Nanobody mutations against a Mucor Man1/Src1-like protein

The surface covered by the nanobody was a helical face of the target, a Man1/Src1-like C-terminal domain-containing protein from Mucor. A histidine and an aspartate lay side by side at its center, flanked by nonpolar side chains.

Target sequence: MNYRYTLKINALMHDIIVELQTKRERHVKYPHVYPSAAVSATHIRSTIVNPTQLSTFEDWQCVLERLDAHPLLRKSMKEEKGDFIEYWEILI

Starting nanobody: QVQLQESGGGLVQAGGSLRLSCAASGHTGSIPVTGWFRQAPGKEREFVGAISRTGRLKSYADSVKDRFTISRDNAKNTVYLEMNNLKPEDTAVYYCAASQIFGRLPRRAEDYDYWGQGTQVTVSS

Predicted starting complex, target first:
């Protein structure tokens, strides 16, 4: 993995963390309106990682590795229409 | 280590438009956020807006929302501030700033690590 590719993945991770922190803040401040701080992996991939068709499957796999390695993120699973969908949230 | 240079300021009549540029050089590759601030004479430096490195995330002060647009061209290491429908109260020195804070779009000047020297924008009635 070269230096410029690492910078690309880091920029995507920045945006993902901003979104997760925003969801956490809304949930903490208004829990009746925002009962969950979690964001689906489908949403993260479609809106942040893959804003155009330029992102590759490898880009998404690298993001998943970064999410799994991040010490303040929690993964959970929800069943939707017979499939299990990954959800992510930041704990602080 | 990071150098920022604003350009594009000048004199414009109320209702007019200007586009400012912020050219970045040095160790810019890991800078997650670039912001614009402004300072009118006798006032404190005021947040105008910020943009993430991807260009996907943007934040604006309420006073400029819907009139100003921040964009970036990563091939040129340049961030732009497009200012439309300018008013006399927009008169200020405009500063470009870079923050190393990860996971936020900071709005406070003390959260920005690198600053340009500023470019004057004057809006006449």
């Amino acid at each position: 993995m070269n230096y410029r590719y690492t910078l690309k993945i880091n920029a995507l991770m920045h945006d993902i963390i901003v979104e997760l922190q925003t969801k956490r803040e809304r949930h903490v401040k208004y829990p009746h309106v925002y009962p969950s701080a979690a964001v689906s992996a489908t949403h993260i991939r479609s809106t942040i990682v893959n804003p155009t068709q330029l992102s590759t499957f490898e880009d998404w796999q690298c993001v998943l590795e970064r999410l799994d390695a991040h010490p303040l993120l929690r993964k959970s699973m929800k069943e939707e229409k017979g499939d299990f969908i990954e959800y992510w949230e930041i704990l602080i | 280590q990071v150098q920022l240079q604003e350009s594009g300021g000048g004199l414009v009549q109320a209702g007019g438009s200007l586009r400012l540029s912020c050219a970045a050089s040095g160790h810019t590759g890991s800078i997650p956020v670039t912001g614009w601030f402004r300072q009118a004479p006798g006032k404190e430096r005021e947040f105008v807006g910020a943009i993430s490195r991807t260009g996907r995330l943007k934040s604006y002060a309420d006073s400029v929302k819907d009139r100003f647009t921040i964009s970036r061209d990563n091939a040129k290491n340049t961030v732009y501030l497009e200012m439309n429908n300018l008013k006399p109260e927009d008169t200020a020195v405009y500063y470009c700033a870079a923050s190393q804070i990860f996971g936020r779009l900071p709005r406070r000047a003390e959260d920005y690590d690198y600053w340009g020297q500023g470019t004057q924008v004057t809006v006449s009635s």

All structures and outcomes here reflect a prediction of the interface, not a measurement at the bench. Numbering is sequential along each chain and follows no antibody scheme.

At the start, the binder's CDR2 surrounded target D15, with S52 and T54 hydrogen-bonded to it. Target H14 lay against binder P32 of CDR1 and F102 of CDR3, and hydrogen-bonded to the binder backbone at G103 and R104. Each trial mutated the incumbent, the best design so far, and was compared with it.

Trial 1. The binder received L57I in CDR2 and I101F in CDR3. L57 had rested on target D15 and V18, while I101 only grazed target H14. In this variant, the predicted interaction was greatly weakened, and the starting design stayed. No reliable binding pose emerged. Branching nearer the backbone at 57, or extra bulk at 101, may have spoiled the fit.

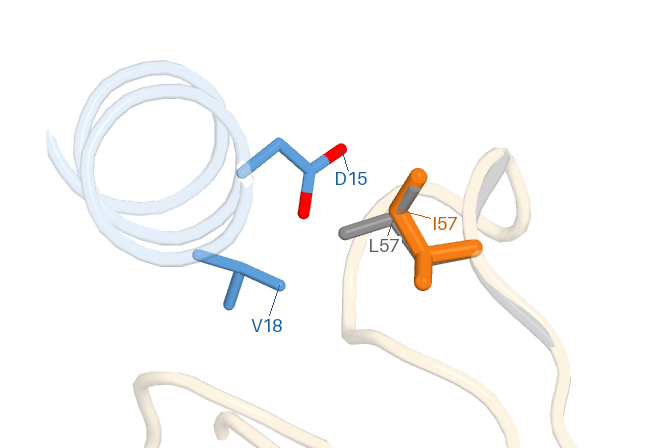
L57I overlaid on the incumbent's pose near target D15 and V18, with the old side chain gray, the new one orange and target residues blue. In every panel, a dashed line is a polar contact in that particular model; the text follows the consensus of the predictions, so the two can differ.

Trial 2. P32S and G103L changed the proline lying against target H14 and a glycine whose backbone bonded to it. The pair rendered the binder far less potent in predicted binding and was dropped. Its placement was uncertain. Serine could have loosened CDR1, or leucine could have crowded a turn in CDR3.

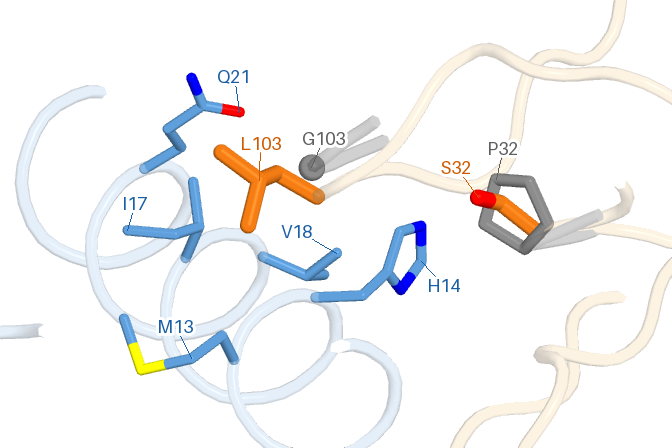
G103L and P32S overlaid on the incumbent's pose near target H14, I17 and V18.

Trial 3. S52Y replaced a hydrogen-bond partner of target D15, and F102L replaced the ring covering target M13, H14 and I17. With both made, the binder was expected to grip far more loosely than the incumbent, which remained. There was no dependable pose. Tyrosine may have been too large for the serine's place, and leucine lacked a flat face for the histidine.

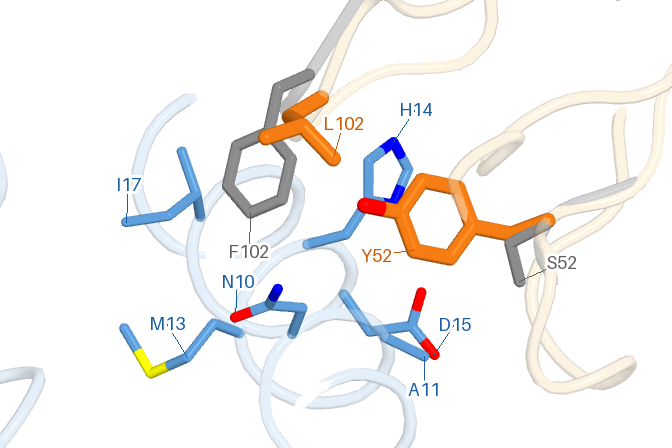
F102L and S52Y overlaid on the incumbent's pose near target M13, H14, D15 and I17.

Trial 4. P32S was paired with L105M in CDR3. P32 had lain against target H14, which L105 only brushed. The predicted interaction was strengthened, and this variant became the incumbent. S32 kept the H14 contact, and M105 lightly touched target H14 and V18. Flexible methionine may have suited this edge, though neither mutation was tested alone. The acceptance of serine suggested that G103L had been the main problem in trial 2.

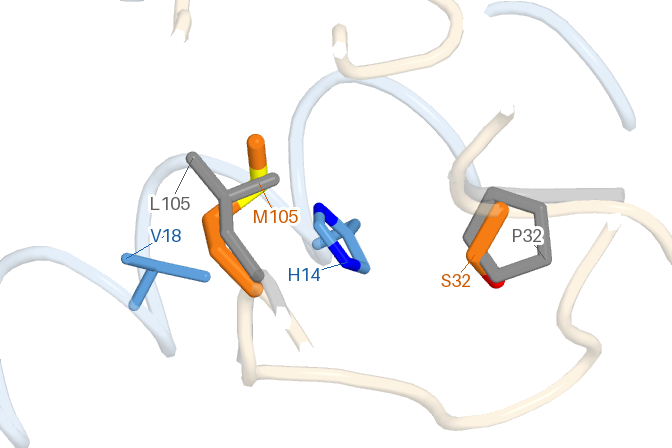
P32S and L105M beside target H14 and V18.

Trial 5. L57Y changed the leucine on target D15 and V18, and R104L changed an arginine whose backbone bonded to target H14. Together they left the binder much less potent in predicted binding, and neither was kept. Yet Y57 retained the old contacts and added a hydrogen bond to target E19, L104 kept the backbone bond, and binder R56 gained packing against target T47. The contacts did not explain the loss.

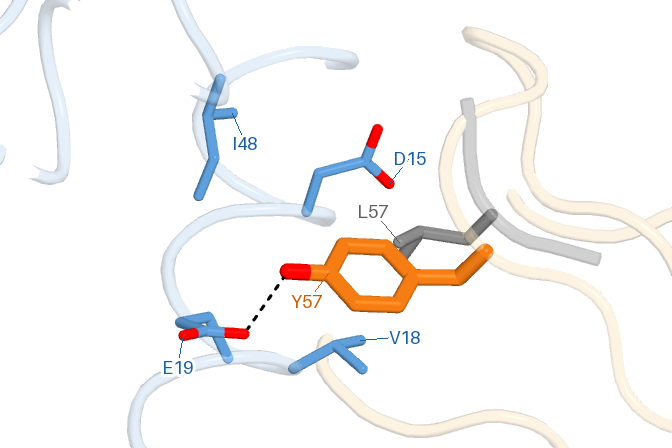
L57Y beside target D15, V18, E19 and I48.

Trial 6. L57F and G103D altered the leucine covering target D15 and V18 and the glycine bonded to target H14. The modelled grip was far looser than the incumbent's, and the pair was discarded. The binder could not be placed with confidence. As with leucine earlier, aspartate at 103 may have added a side chain where the loop had little room.

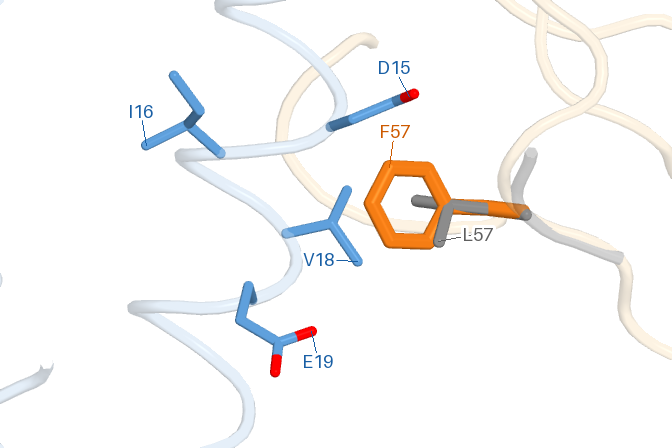
L57F overlaid on the incumbent's pose near target D15, V18 and E19.

Trial 7. S32N lengthened the residue against target H14, and F102Y added a hydroxyl to the ring on target M13 and H14. In this variant, the computed interaction was weakened, so the incumbent stood. Both new residues preserved those contacts, and Y102 also hydrogen-bonded to the backbone of target H14. The new bond may not have repaid the cost of taking polar groups out of water.

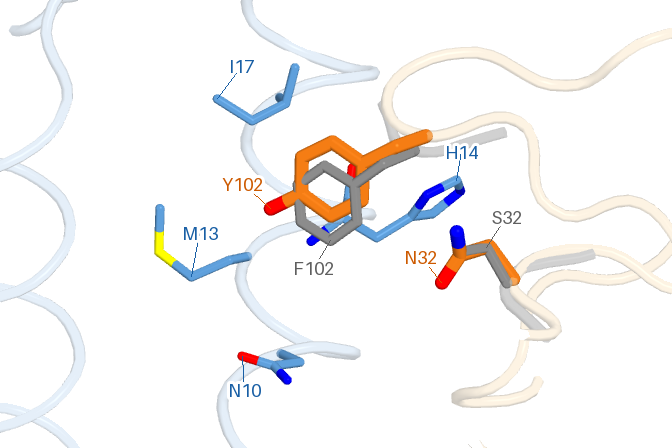
F102Y and S32N beside target N10, M13, H14 and I17.

Trial 8. S52T and L57W both fell in CDR2, where S52 had bonded to target D15 and L57 had touched target D15 and V18. They made the binder far less potent in predicted binding and were set aside. No clear pose was found. Both added bulk near the aspartate, which may have disturbed its hydrogen bonds.

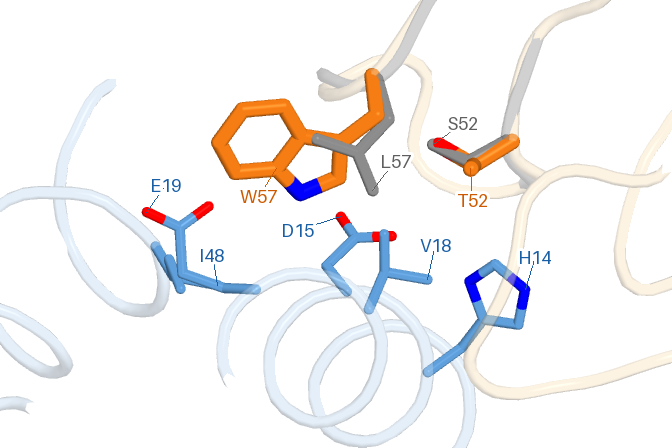
L57W and S52T overlaid on the incumbent's pose near target D15, V18 and E19.

Trial 9. R53I changed the CDR2 residue resting on target A11, and M105N changed the one skimming target H14 and V18. The binder was expected to hold on much more loosely, and the incumbent was retained. With no trustworthy pose, the cause stayed open. Isoleucine's branching may have strained CDR2, or polar asparagine may have suited the target valine poorly.

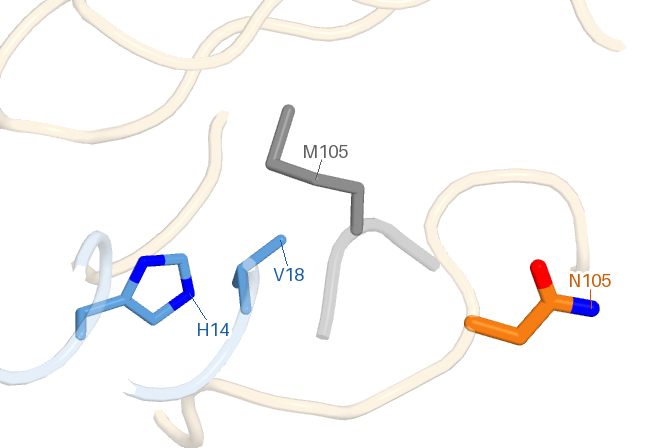
M105N overlaid on the incumbent's pose near target H14 and V18.

Trial 10. T54S was combined with F102L. T54 had touched target A11 and hydrogen-bonded to target D15, while F102 had covered target M13 and H14. The predicted interaction was sharply weakened, and the variant was dropped. Its contacts could not be assigned reliably. Both mutations trimmed nonpolar surface, so lost packing was a plausible cause even though serine kept a hydroxyl.

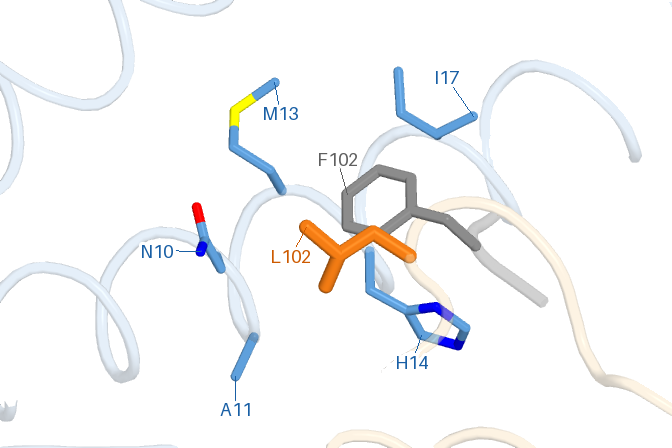
F102L beside target M13, H14 and I17.

Trial 11. G29F replaced a CDR1 glycine in faint contact with target Y3 and L7, and F102L replaced the ring on target M13 and H14. The pair rendered the binder far less potent in computed binding and was not kept. The pose was unresolved. F102L had now fared badly with three different partners, which implicated the loss of the ring without isolating it.

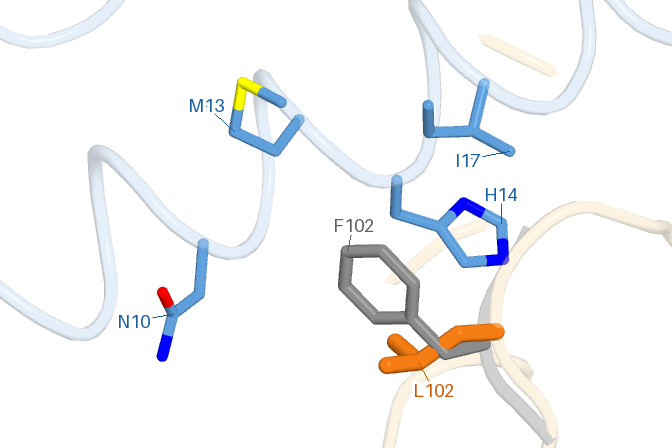
F102L overlaid on the incumbent's pose near target M13, H14 and I17.

Trial 12. T54R changed the threonine on target A11 and D15, and F102Y changed the phenylalanine on target M13 and H14. The predicted grip was far looser than that of the incumbent, which stayed. No convincing pose appeared. F102Y had allowed one in trial 7, so suspicion fell on the long arginine, which could not reproduce threonine's compact bond to the aspartate despite its complementary charge.

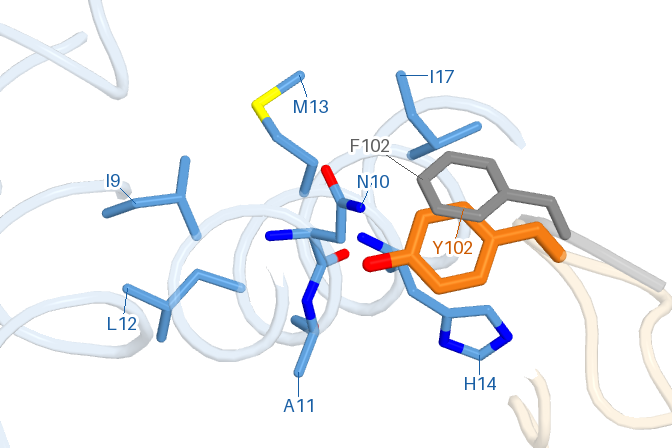
F102Y overlaid on the incumbent's pose near target N10, M13, H14 and I17.

Trial 13. G29F and L57F put rings where glycine had grazed target Y3 and L7 and leucine had met target D15 and V18. In this variant, the modelled interaction was greatly weakened, and both were discarded. The binder had no settled placement. Every replacement of L57 had accompanied a large loss, suggesting that leucine's particular shape mattered.

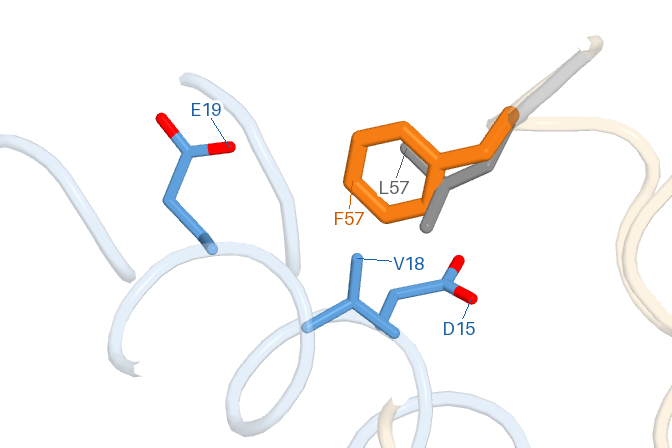
L57F overlaid on the incumbent's pose near target D15, V18 and E19.

Trial 14. G29I and S32G both changed CDR1, where G29 had brushed target Y3 and L7 and S32 had touched target H14. They left the binder much less potent in predicted binding, and the incumbent held. No reliable pose was obtained. Adding bulk at 29 while removing the side chain at 32 may have reshaped the loop.

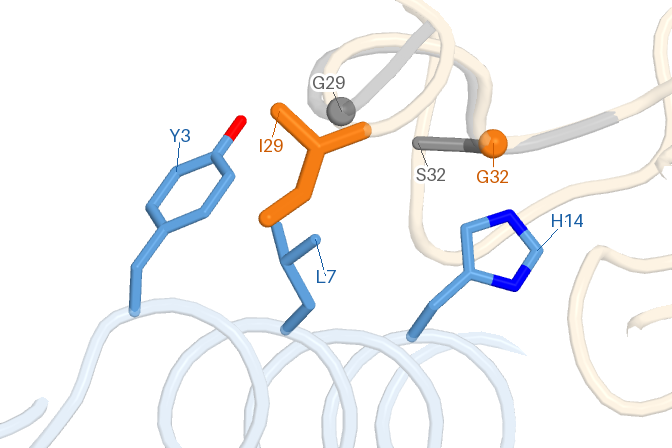
G29I and S32G overlaid on the incumbent's pose near target Y3, L7 and H14.

Trial 15. S32P restored proline beside target H14. R56Y replaced a CDR2 arginine that had bonded to the backbone of target T47 and leaned on target I48. With both made, the binder was expected to grip more tightly, and it became the incumbent, still carrying M105. P32 touched target H14, while Y56 gave up the hydrogen bond and lay against target D15, E19, T47 and I48. The ring may have helped by bridging two helical segments, though proline could also have stiffened CDR1.

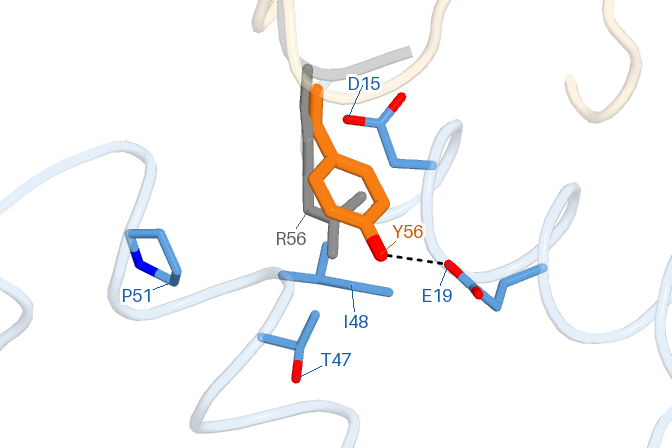
R56Y beside target D15, E19, T47 and I48.

Trial 16. F102L and G103S changed neighbors in CDR3, the ring on target M13 and H14 and the glycine bonded to that histidine. The predicted interaction was greatly weakened, and neither was carried forward. The pose was uncertain. Loss of the ring, or even a small side chain at 103, may have upset the loop's fit.

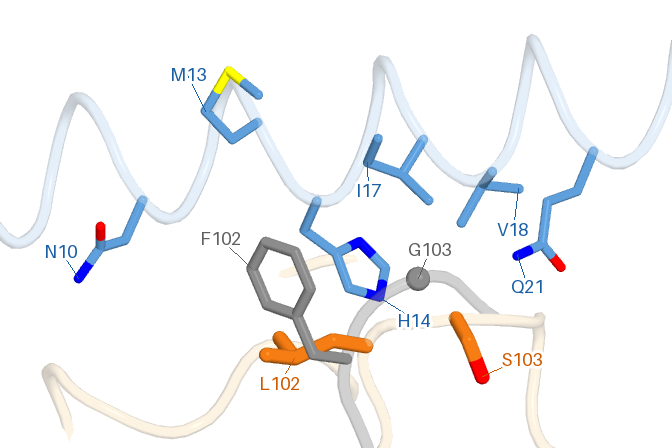
F102L and G103S overlaid on the incumbent's pose near target M13, H14, I17 and V18.

Trial 17. S30M changed a CDR1 serine that just reached target L7, and G103V changed the glycine bonded to target H14. They rendered the binder far less potent in modelled binding and were dropped. No dependable complex emerged. Valine joined leucine, aspartate and serine among the poorly received residues at 103, consistent with a need for glycine's size or backbone freedom.

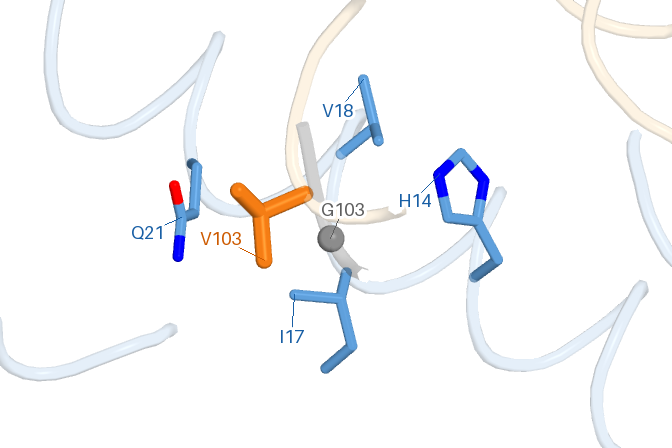
G103V overlaid on the incumbent's pose near target H14, I17, V18 and Q21.

Trial 18. S30E replaced the serine grazing target L7, and R53L replaced the arginine on target A11. The binder was predicted to grip more tightly than the incumbent, and both mutations were kept. E30 hydrogen-bonded to target Y3, and L53 maintained the contact with target A11. Glutamate's reach and leucine's nonpolar match to alanine were both plausible contributors, and could not be separated.

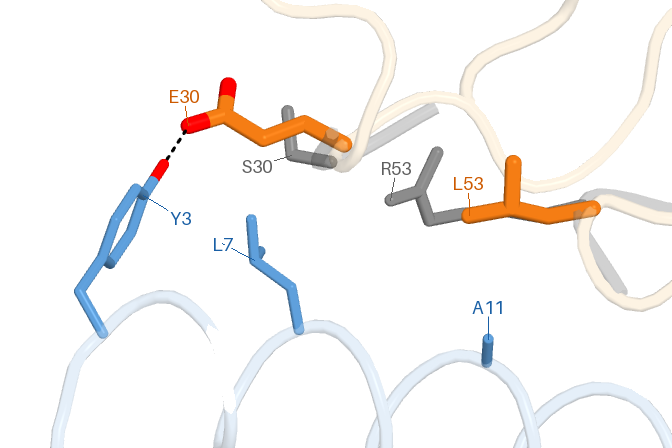
S30E and R53L beside target Y3, L7 and A11.

The best design was the trial 18 variant, which differed from the start by S30E, R53L, R56Y and L105M. Its predicted binding was far better than the starting design's, and its interface was modelled with confidence, with binder M105 now seated against target V18.

Final nanobody: QVQLQESGGGLVQAGGSLRLSCAASGHTGEIPVTGWFRQAPGKEREFVGAISLTGYLKSYADSVKDRFTISRDNAKNTVYLEMNNLKPEDTAVYYCAASQIFGRMPRRAEDYDYWGQGTQVTVSS

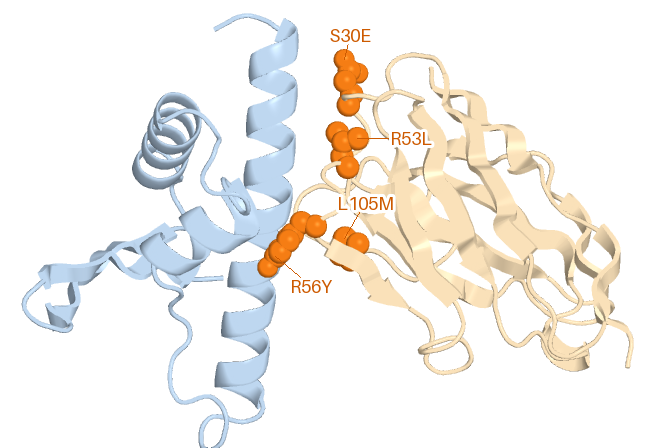
The whole final complex, with the target pale blue, the binder pale orange and side chains that differ from the start as orange spheres.

The predictions favored a binder built around target H14 and D15. At the histidine, they preferred an aromatic F102 without an added hydroxyl, glycine at 103, backbone hydrogen bonds from G103 and R104, and proline or serine at 32. At the aspartate, they preferred the compact hydroxyl side chains of S52 and T54, with L57 extending to target V18. Because mutations always came in pairs, each preference remained an inference.

The predicted gains came around that core: a glutamate at binder position 30 reaching target Y3, a leucine at 53 on target A11, a tyrosine at 56 spanning toward target T47 and I48, and a methionine at 105 on target V18. The predictions argued against any side chain at 103, leucine or tyrosine at 102, isoleucine or aromatic rings at 57, bulky residues at 29, and the replacements tried at 52 and 54. An extra hydrogen bond did not by itself signal better predicted binding, and the favored designs kept the close fit at the center while adjusting its rim.